The target was a UPF0033 domain-containing protein from Bacillota: MKKIDCLGDVCPIPVIKAKKELHNMKSGESFMIVTDHSCTLESLVELLKKYDVEYNVDEVINGVWEITITKC

The starting design was a minibinder of 89 residues: SPGLTEKQLVQLLRTFLKEEDEDNMFWLLDSAVKMAASEGELKAVRKEVRKASKKEAMRIYIDFLERQFPDVFREHGGIRSQMIRKIDQ

Predicted complex (target, then binder):
Amino acid sequence: MKKIDCLGDVCPIPVIKAKKELHNMKSGESFMIVTDHSCTLESLVELLKKYDVEYNVDEVINGVWEITITKC
Amino acid sequence: SPGLTEKQLVQLLRTFLKEEDEDNMFWLLDSAVKMAASEGELKAVRKEVRKASKKEAMRIYIDFLERQFPDVFREHGGIRSQMIRKIDQ
């Protein structure tokens, strides 16, 4: 599973990366976004409403989130 | 919320120059302005942007960011011209 390290990235950047990844993914494939910005989490969830995906959010330590996204 | 740092702005501008999707280009600039502006500045600049086409809105945002971060635009010579050329593509 591809892991995209977005620690320190400002909010649009991880979401843009995720959108590009989703565009190139096949059904059943997964990737992970790692972020330390809560606004990334909010914006990413909003993006994902537009795609046929499942996702899981895990706050692995305080202020660091792992978002696993699977294309259906 | 914390303001926008010069390092963050440079990252956003570099991402803008690589981006091909006009909606993503707009989103990058809108986000930078939202992070950099006070509440009053954001309200004022968004009043201008509301009346504008997306391309003109991006030019308004570039002008705002250059005023807020003149050193970034000076130190990265030609970046304004590159961004404008990209918008006009």

The site centred on a nonpolar patch of the target, formed by V10 in a loop and the helical residues P12, I13, V15 and I16. Around it lay the target's G8, D9, K19, K20 and S43. The binder covered the patch with helix 1 (Q8, Q11, L12, T15) and helix 2 (N24, W27, L28, S31, M35), while E19, in the loop between them, formed a salt bridge with target K20.

All structures and binding outcomes described here were computed rather than measured. Each mutant was made from, and compared with, the best design up to that point, called the parent.

## Mutant 1: L28F

The replacement L28F gave a poorer predicted binder. In the parent, this helix 2 leucine rested against target P12 and I16. Phenylalanine is also nonpolar, but its ring is larger and more rigid and may have fitted that space badly. The mutant could not be placed reliably on the target, so its contacts were unknown.

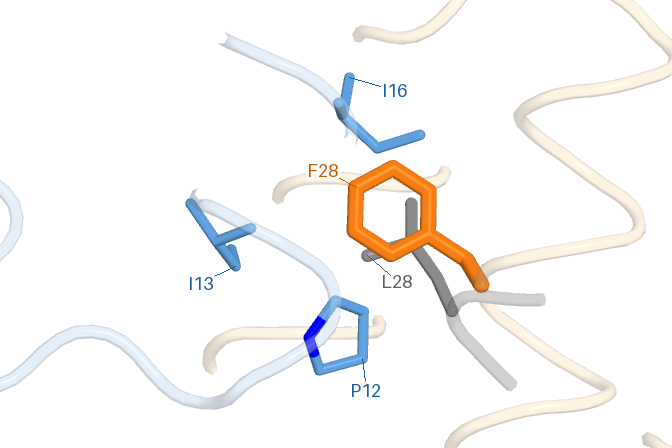
L28F, with the old side chain in gray, the new one in orange, and target P12, I13 and I16 in blue. Each close-up shows one of several predicted models, with close polar atoms joined by dashes; some don't hold up in repeat predictions, and the text doesn't count them.

## Mutant 2: L28Y, M35W

Pairing L28Y with M35W also produced a poorer predicted binder. The parent's L28 lay against target P12 and I16, and its M35 against target V10. Two bulky rings on helix 2 could have crowded the patch, although the modelled complex was too uncertain to show this.

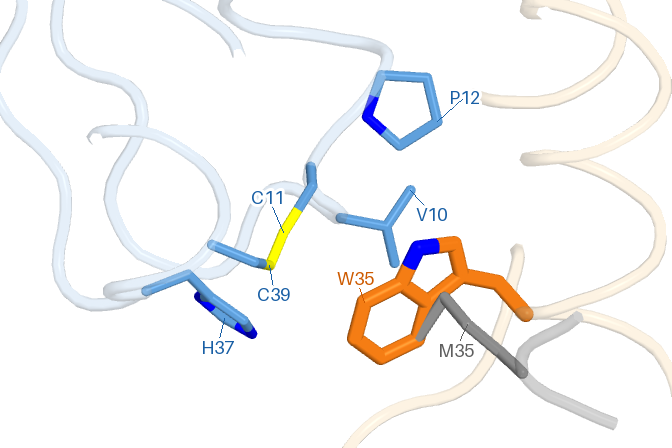
M35W beside target V10, C11, P12, H37 and C39.

## Mutant 3: L28E, M35F

With L28E and M35F, the design was a poorer predicted binder than its parent. No dependable binding geometry emerged. Glutamate put a charge where leucine had covered target P12 and I16, which is generally costly, but the ring replacing methionine near target V10 may also have contributed.

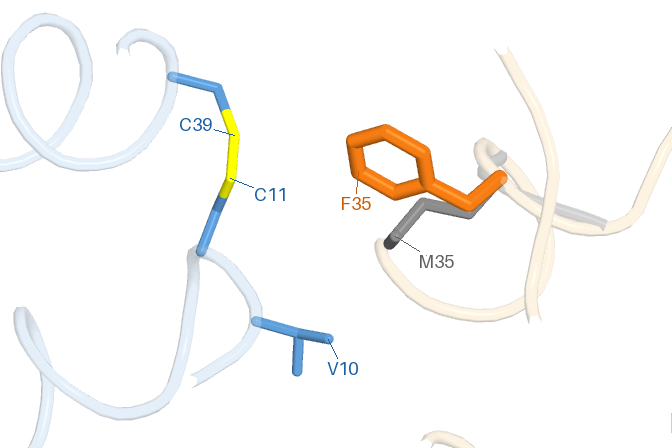
M35F laid onto the parent's pose, near target V10, C11 and C39.

## Mutant 4: Q8R, L12F

Q8R and L12F, both in helix 1, made a poorer predicted binder. Q8 had touched target V10, and L12 had nestled among target V10, P12 and I13. The mutant's position was unresolved, leaving both the added charge and the added bulk as possible causes.

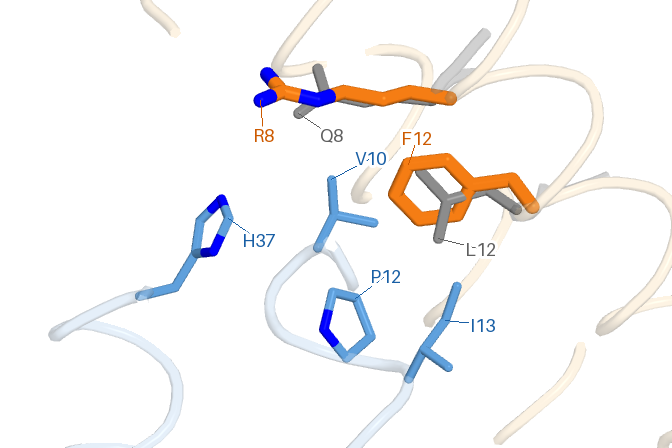
L12F and Q8R with target V10, P12, I13 and H37.

## Mutant 5: Q11Y, N24E, W27F

The combination of Q11Y, N24E and W27F was a poorer predicted binder. In the parent, Q11 hydrogen-bonded to target D9, N24 touched target I16, and W27 spanned target P12, V15, I16 and S43. With both helices altered and no trustworthy model of the complex, the loss could not be traced to one replacement.

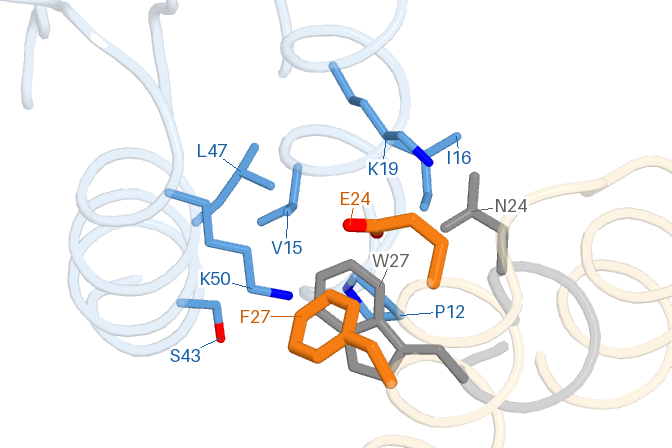
W27F and N24E near target residues including P12, V15, I16, K19 and S43.

## Mutant 6: E19M, S31Y

E19M together with S31Y yielded a poorer predicted binder, so the starting design remained the parent. Methionine could not keep the salt bridge from binder E19 to target K20, and tyrosine needed far more room than the serine beside target P12. Either might have mattered, but the new contacts could not be established.

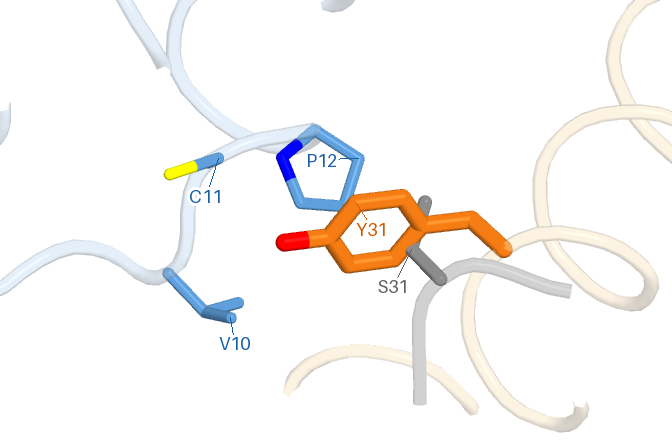
S31Y next to target V10, C11 and P12.

## Mutant 7: N24D

N24D alone gave a better predicted binder and was carried forward. The asparagine in helix 2 had leaned on target I16. Aspartate kept that contact and added a salt bridge to target K19. Because the two side chains are nearly the same shape, the gain probably came from placing a complementary charge without disturbing the packing.

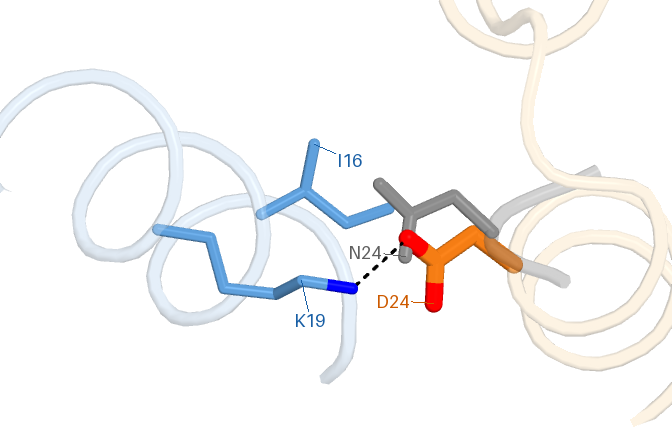
N24D with target I16 and K19.

## Mutant 8: D21L, D24G, M35L

The mutant carrying D21L, D24G and M35L was a far poorer predicted binder. In the new parent, both D21 in the loop and D24 formed salt bridges with target K19, and the replacements removed both charges. Glycine also tends to destabilize helices, while M35L shortened a side chain that met target V10. These were plausible costs only, since the mutant had no well-defined placement.

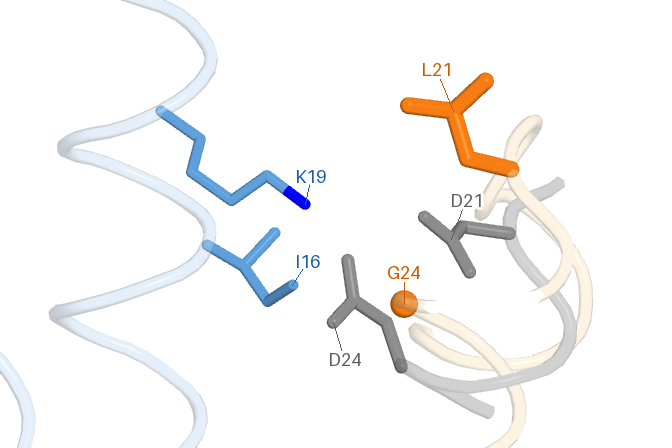
D24G and D21L near target I16 and K19.

## Mutant 9: T5S, D30K

Introducing T5S and D30K led to a poorer predicted binder. Neither loop position 5 nor position 30 in helix 2 touched the target consistently, before or after, so the contacts did not explain the result.

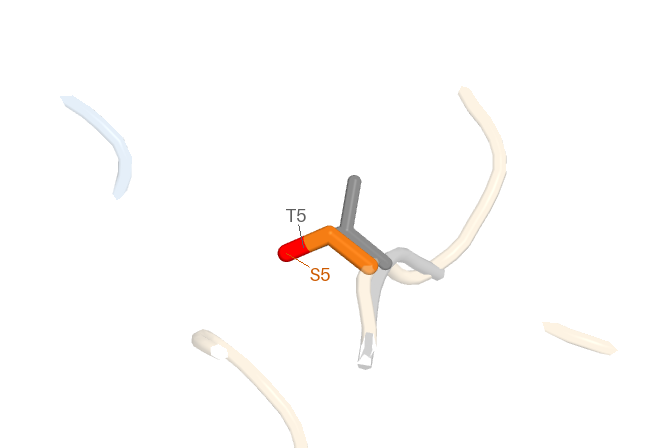
T5S, with no target residue near enough to draw.

## Mutant 10: Q11S, D24G, L28R

Q11S, D24G and L28R added up to a far poorer predicted binder. They shortened the hydrogen-bonding partner of target D9, removed a salt bridge to target K19, and put a charge where leucine had covered target P12 and I16. Any of these could have hurt, and the prediction did not settle on a bound arrangement.

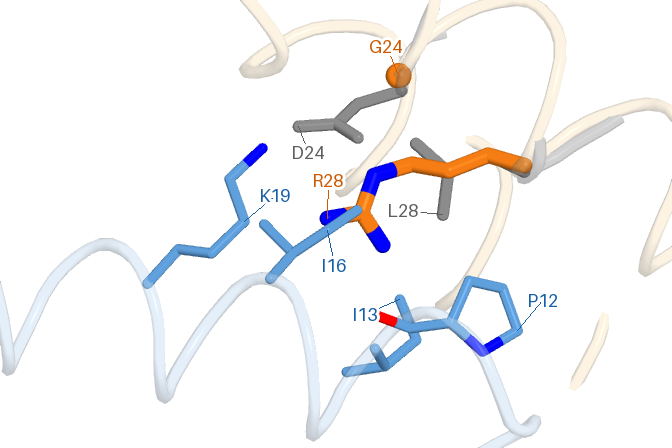
L28R and D24G laid onto the parent's pose, with target P12, I13, I16 and K19.

## Mutant 11: Q8D, L12I, W27Y

Combining Q8D, L12I and W27Y produced a better predicted binder, which became the parent. D8 touched target V10, as the glutamine had. I12 reached target V10 and P12, whereas L12 in the outgoing parent met only V10. Y27 stayed on target P12 and V15 and exchanged the tryptophan's contact with target S43 for one with I16.

Unchanged binder residues shifted too. Q11 now lay against target V10 and hydrogen-bonded to its backbone, M35 gained target P12, and D21 lost its salt bridge to target K19. This suggested a closer fit over the nonpolar patch, though no single replacement could be credited.

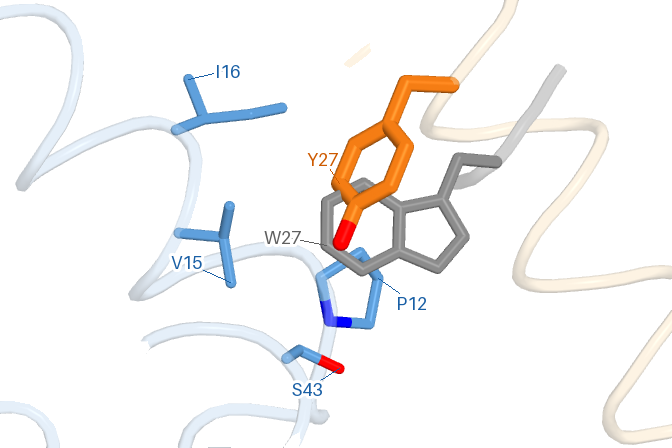
W27Y among target P12, V15, I16 and S43.

## Mutant 12: D8Q, Y27L, D30K

After D8Q, Y27L and D30K, the design was a far poorer predicted binder. Position 8 still touched target V10, and position 30 still had no lasting contact. The visible difference was at 27, where leucine kept target I16 but lost P12 and V15. An aromatic ring may be needed to span that surface, although Y27L was not tested alone and D30K had already appeared in a poorer mutant.

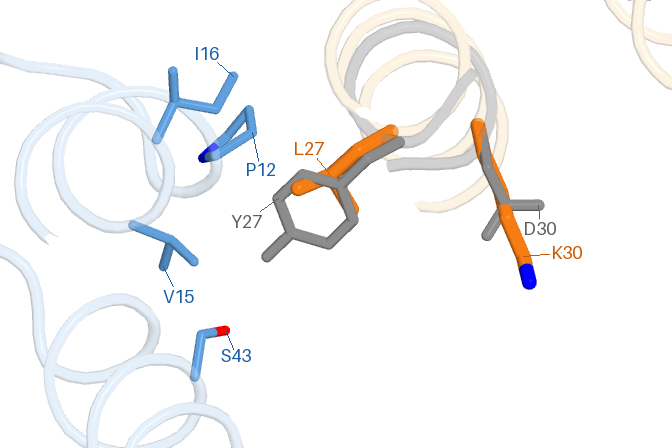
Y27L and D30K with target P12, V15, I16 and S43.

## Mutant 13: L13I

L13I gave about as good a predicted binder as the parent and was not kept. Neither side chain at this helix 1 position made regular contact with the target, consistent with a conservative exchange having little effect.

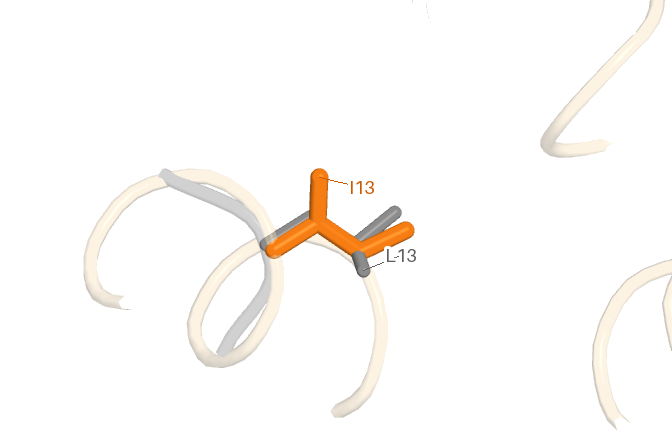
L13I in the binder, with no target residue within drawing distance.

## Mutant 14: V49T, H76L

V49T with H76L made a better predicted binder, and both passed into the parent. Position 49, in helix 3, became more polar, and position 76, in a loop, more hydrophobic. Neither engaged the target steadily in either form, so the contacts offered no explanation. An indirect effect on the binder's fold was possible.

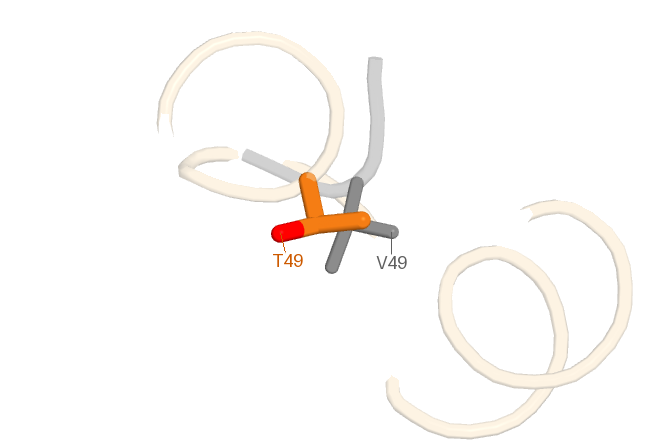
V49T, with no target residue close enough to show.

## Mutant 15: Q11V

On its own, Q11V resulted in a poorer predicted binder. The glutamine had hydrogen-bonded to target D9 and the backbone of target V10, while resting against V10 and I13. Valine retained only the contact with target I13. Its short, nonpolar side chain cannot form hydrogen bonds, so the loss probably reflected a need for both reach and polarity beside the target's loop.

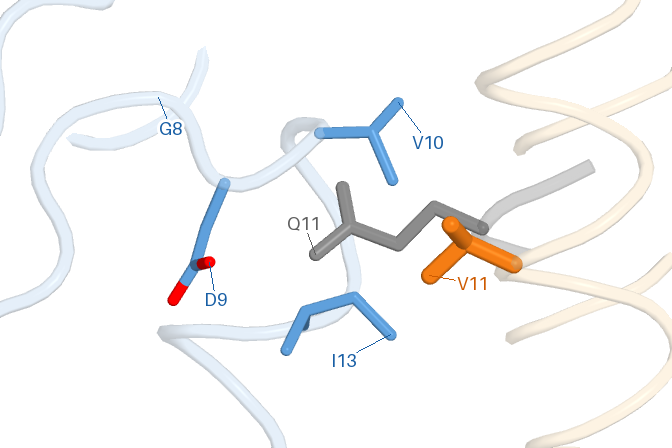
Q11V facing target G8, D9, V10 and I13.

## Mutant 16: Y27W, E48R, K51G

The replacements Y27W, E48R and K51G gave a poorer predicted binder. Tryptophan touched target P12 and I16 but lacked the tyrosine's contact with target V15. That fitted a preference for tyrosine, yet the charge reversal in helix 3 and the new loop glycine, though outside the interface, could have shared the blame.

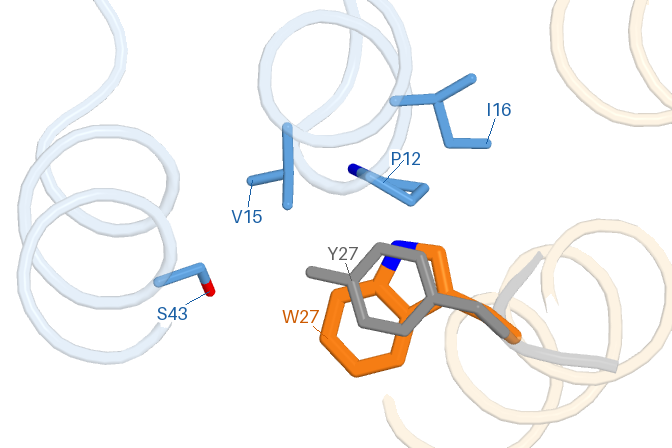
Y27W alongside target P12, V15, I16 and S43.

## Mutant 17: I12W, D21Q

I12W plus D21Q turned the parent into a far poorer predicted binder. I12 had sat against target V10 and P12, whereas D21 by now only grazed target K19. Crowding by tryptophan therefore seemed the likelier cause, but there was no reliable structure to confirm it.

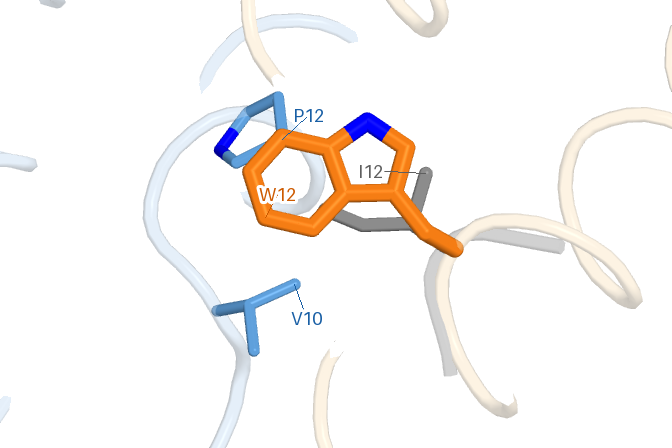
I12W beside target V10 and P12.

## Mutant 18: Q11W, I12L, S31M

With Q11W, I12L and S31M, the mutant was a far poorer predicted binder, and the parent was retained. Its orientation on the target was uncertain. Q11W removed the amide that bonded to target D9 and V10, and S31M added bulk beside target P12. I12L restored a residue that earlier parents had accommodated, so it was perhaps the mildest of the changes.

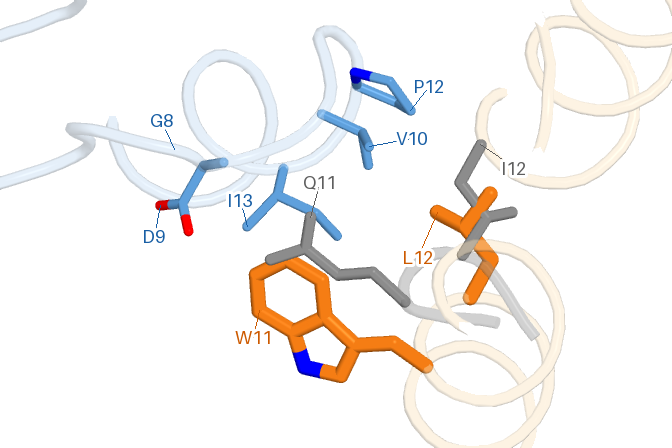
Q11W and I12L with target G8, D9, V10, P12 and I13.

## The resulting design

The best design overall was mutant 14, carrying Q8D, L12I, N24D, W27Y, V49T and H76L. It was a far better predicted binder than the starting design, and its interface was modelled with confidence.

Its sequence was: SPGLTEKDLVQILRTFLKEEDEDDMFYLLDSAVKMAASEGELKAVRKETRKASKKEAMRIYIDFLERQFPDVFRELGGIRSQMIRKIDQ

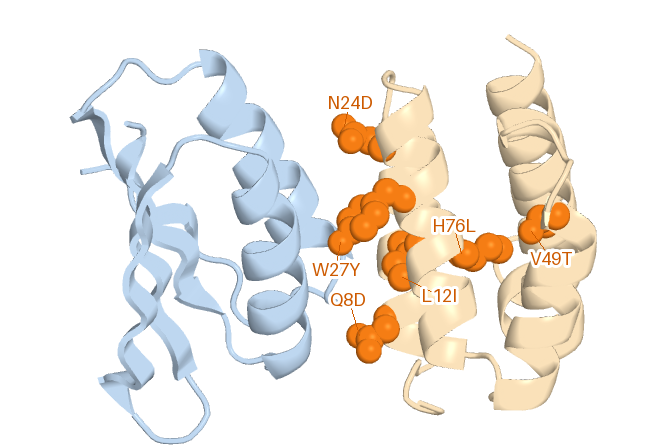
The whole final complex, with the target in pale blue, the binder in pale orange, and side chains that differ from the start as orange spheres.

## What this target wants from a binder

The predictions favored moderately sized nonpolar side chains over the central patch: binder I12 on target V10 and P12, L28 on target P12 and I16, and M35 on target V10 and P12. At binder position 27 they favored an aromatic ring, with tyrosine spanning target P12, V15 and I16. Smaller binder residues completed the cover, with D8 on target V10, T15 on target I13 and S31 on target P12. The support for D8, I12 and Y27 came only from combined replacements.

Around the patch, the predictions favored matched polar partners. Single replacements supported glutamine at binder position 11, bonding to target D9 and the V10 backbone, and aspartate at 24, pairing with target K19. Binder E19 supplied another acid opposite target K20.

The changes to avoid, as far as the predictions went, were large rings at binder positions 12, 28 and 35, extra bulk at 31, a charge at 28, loss of the ring at 27, and removal of those polar partners. Of these, only L28F and Q11V were tested alone, so the rest remained inferences from mutants with several replacements.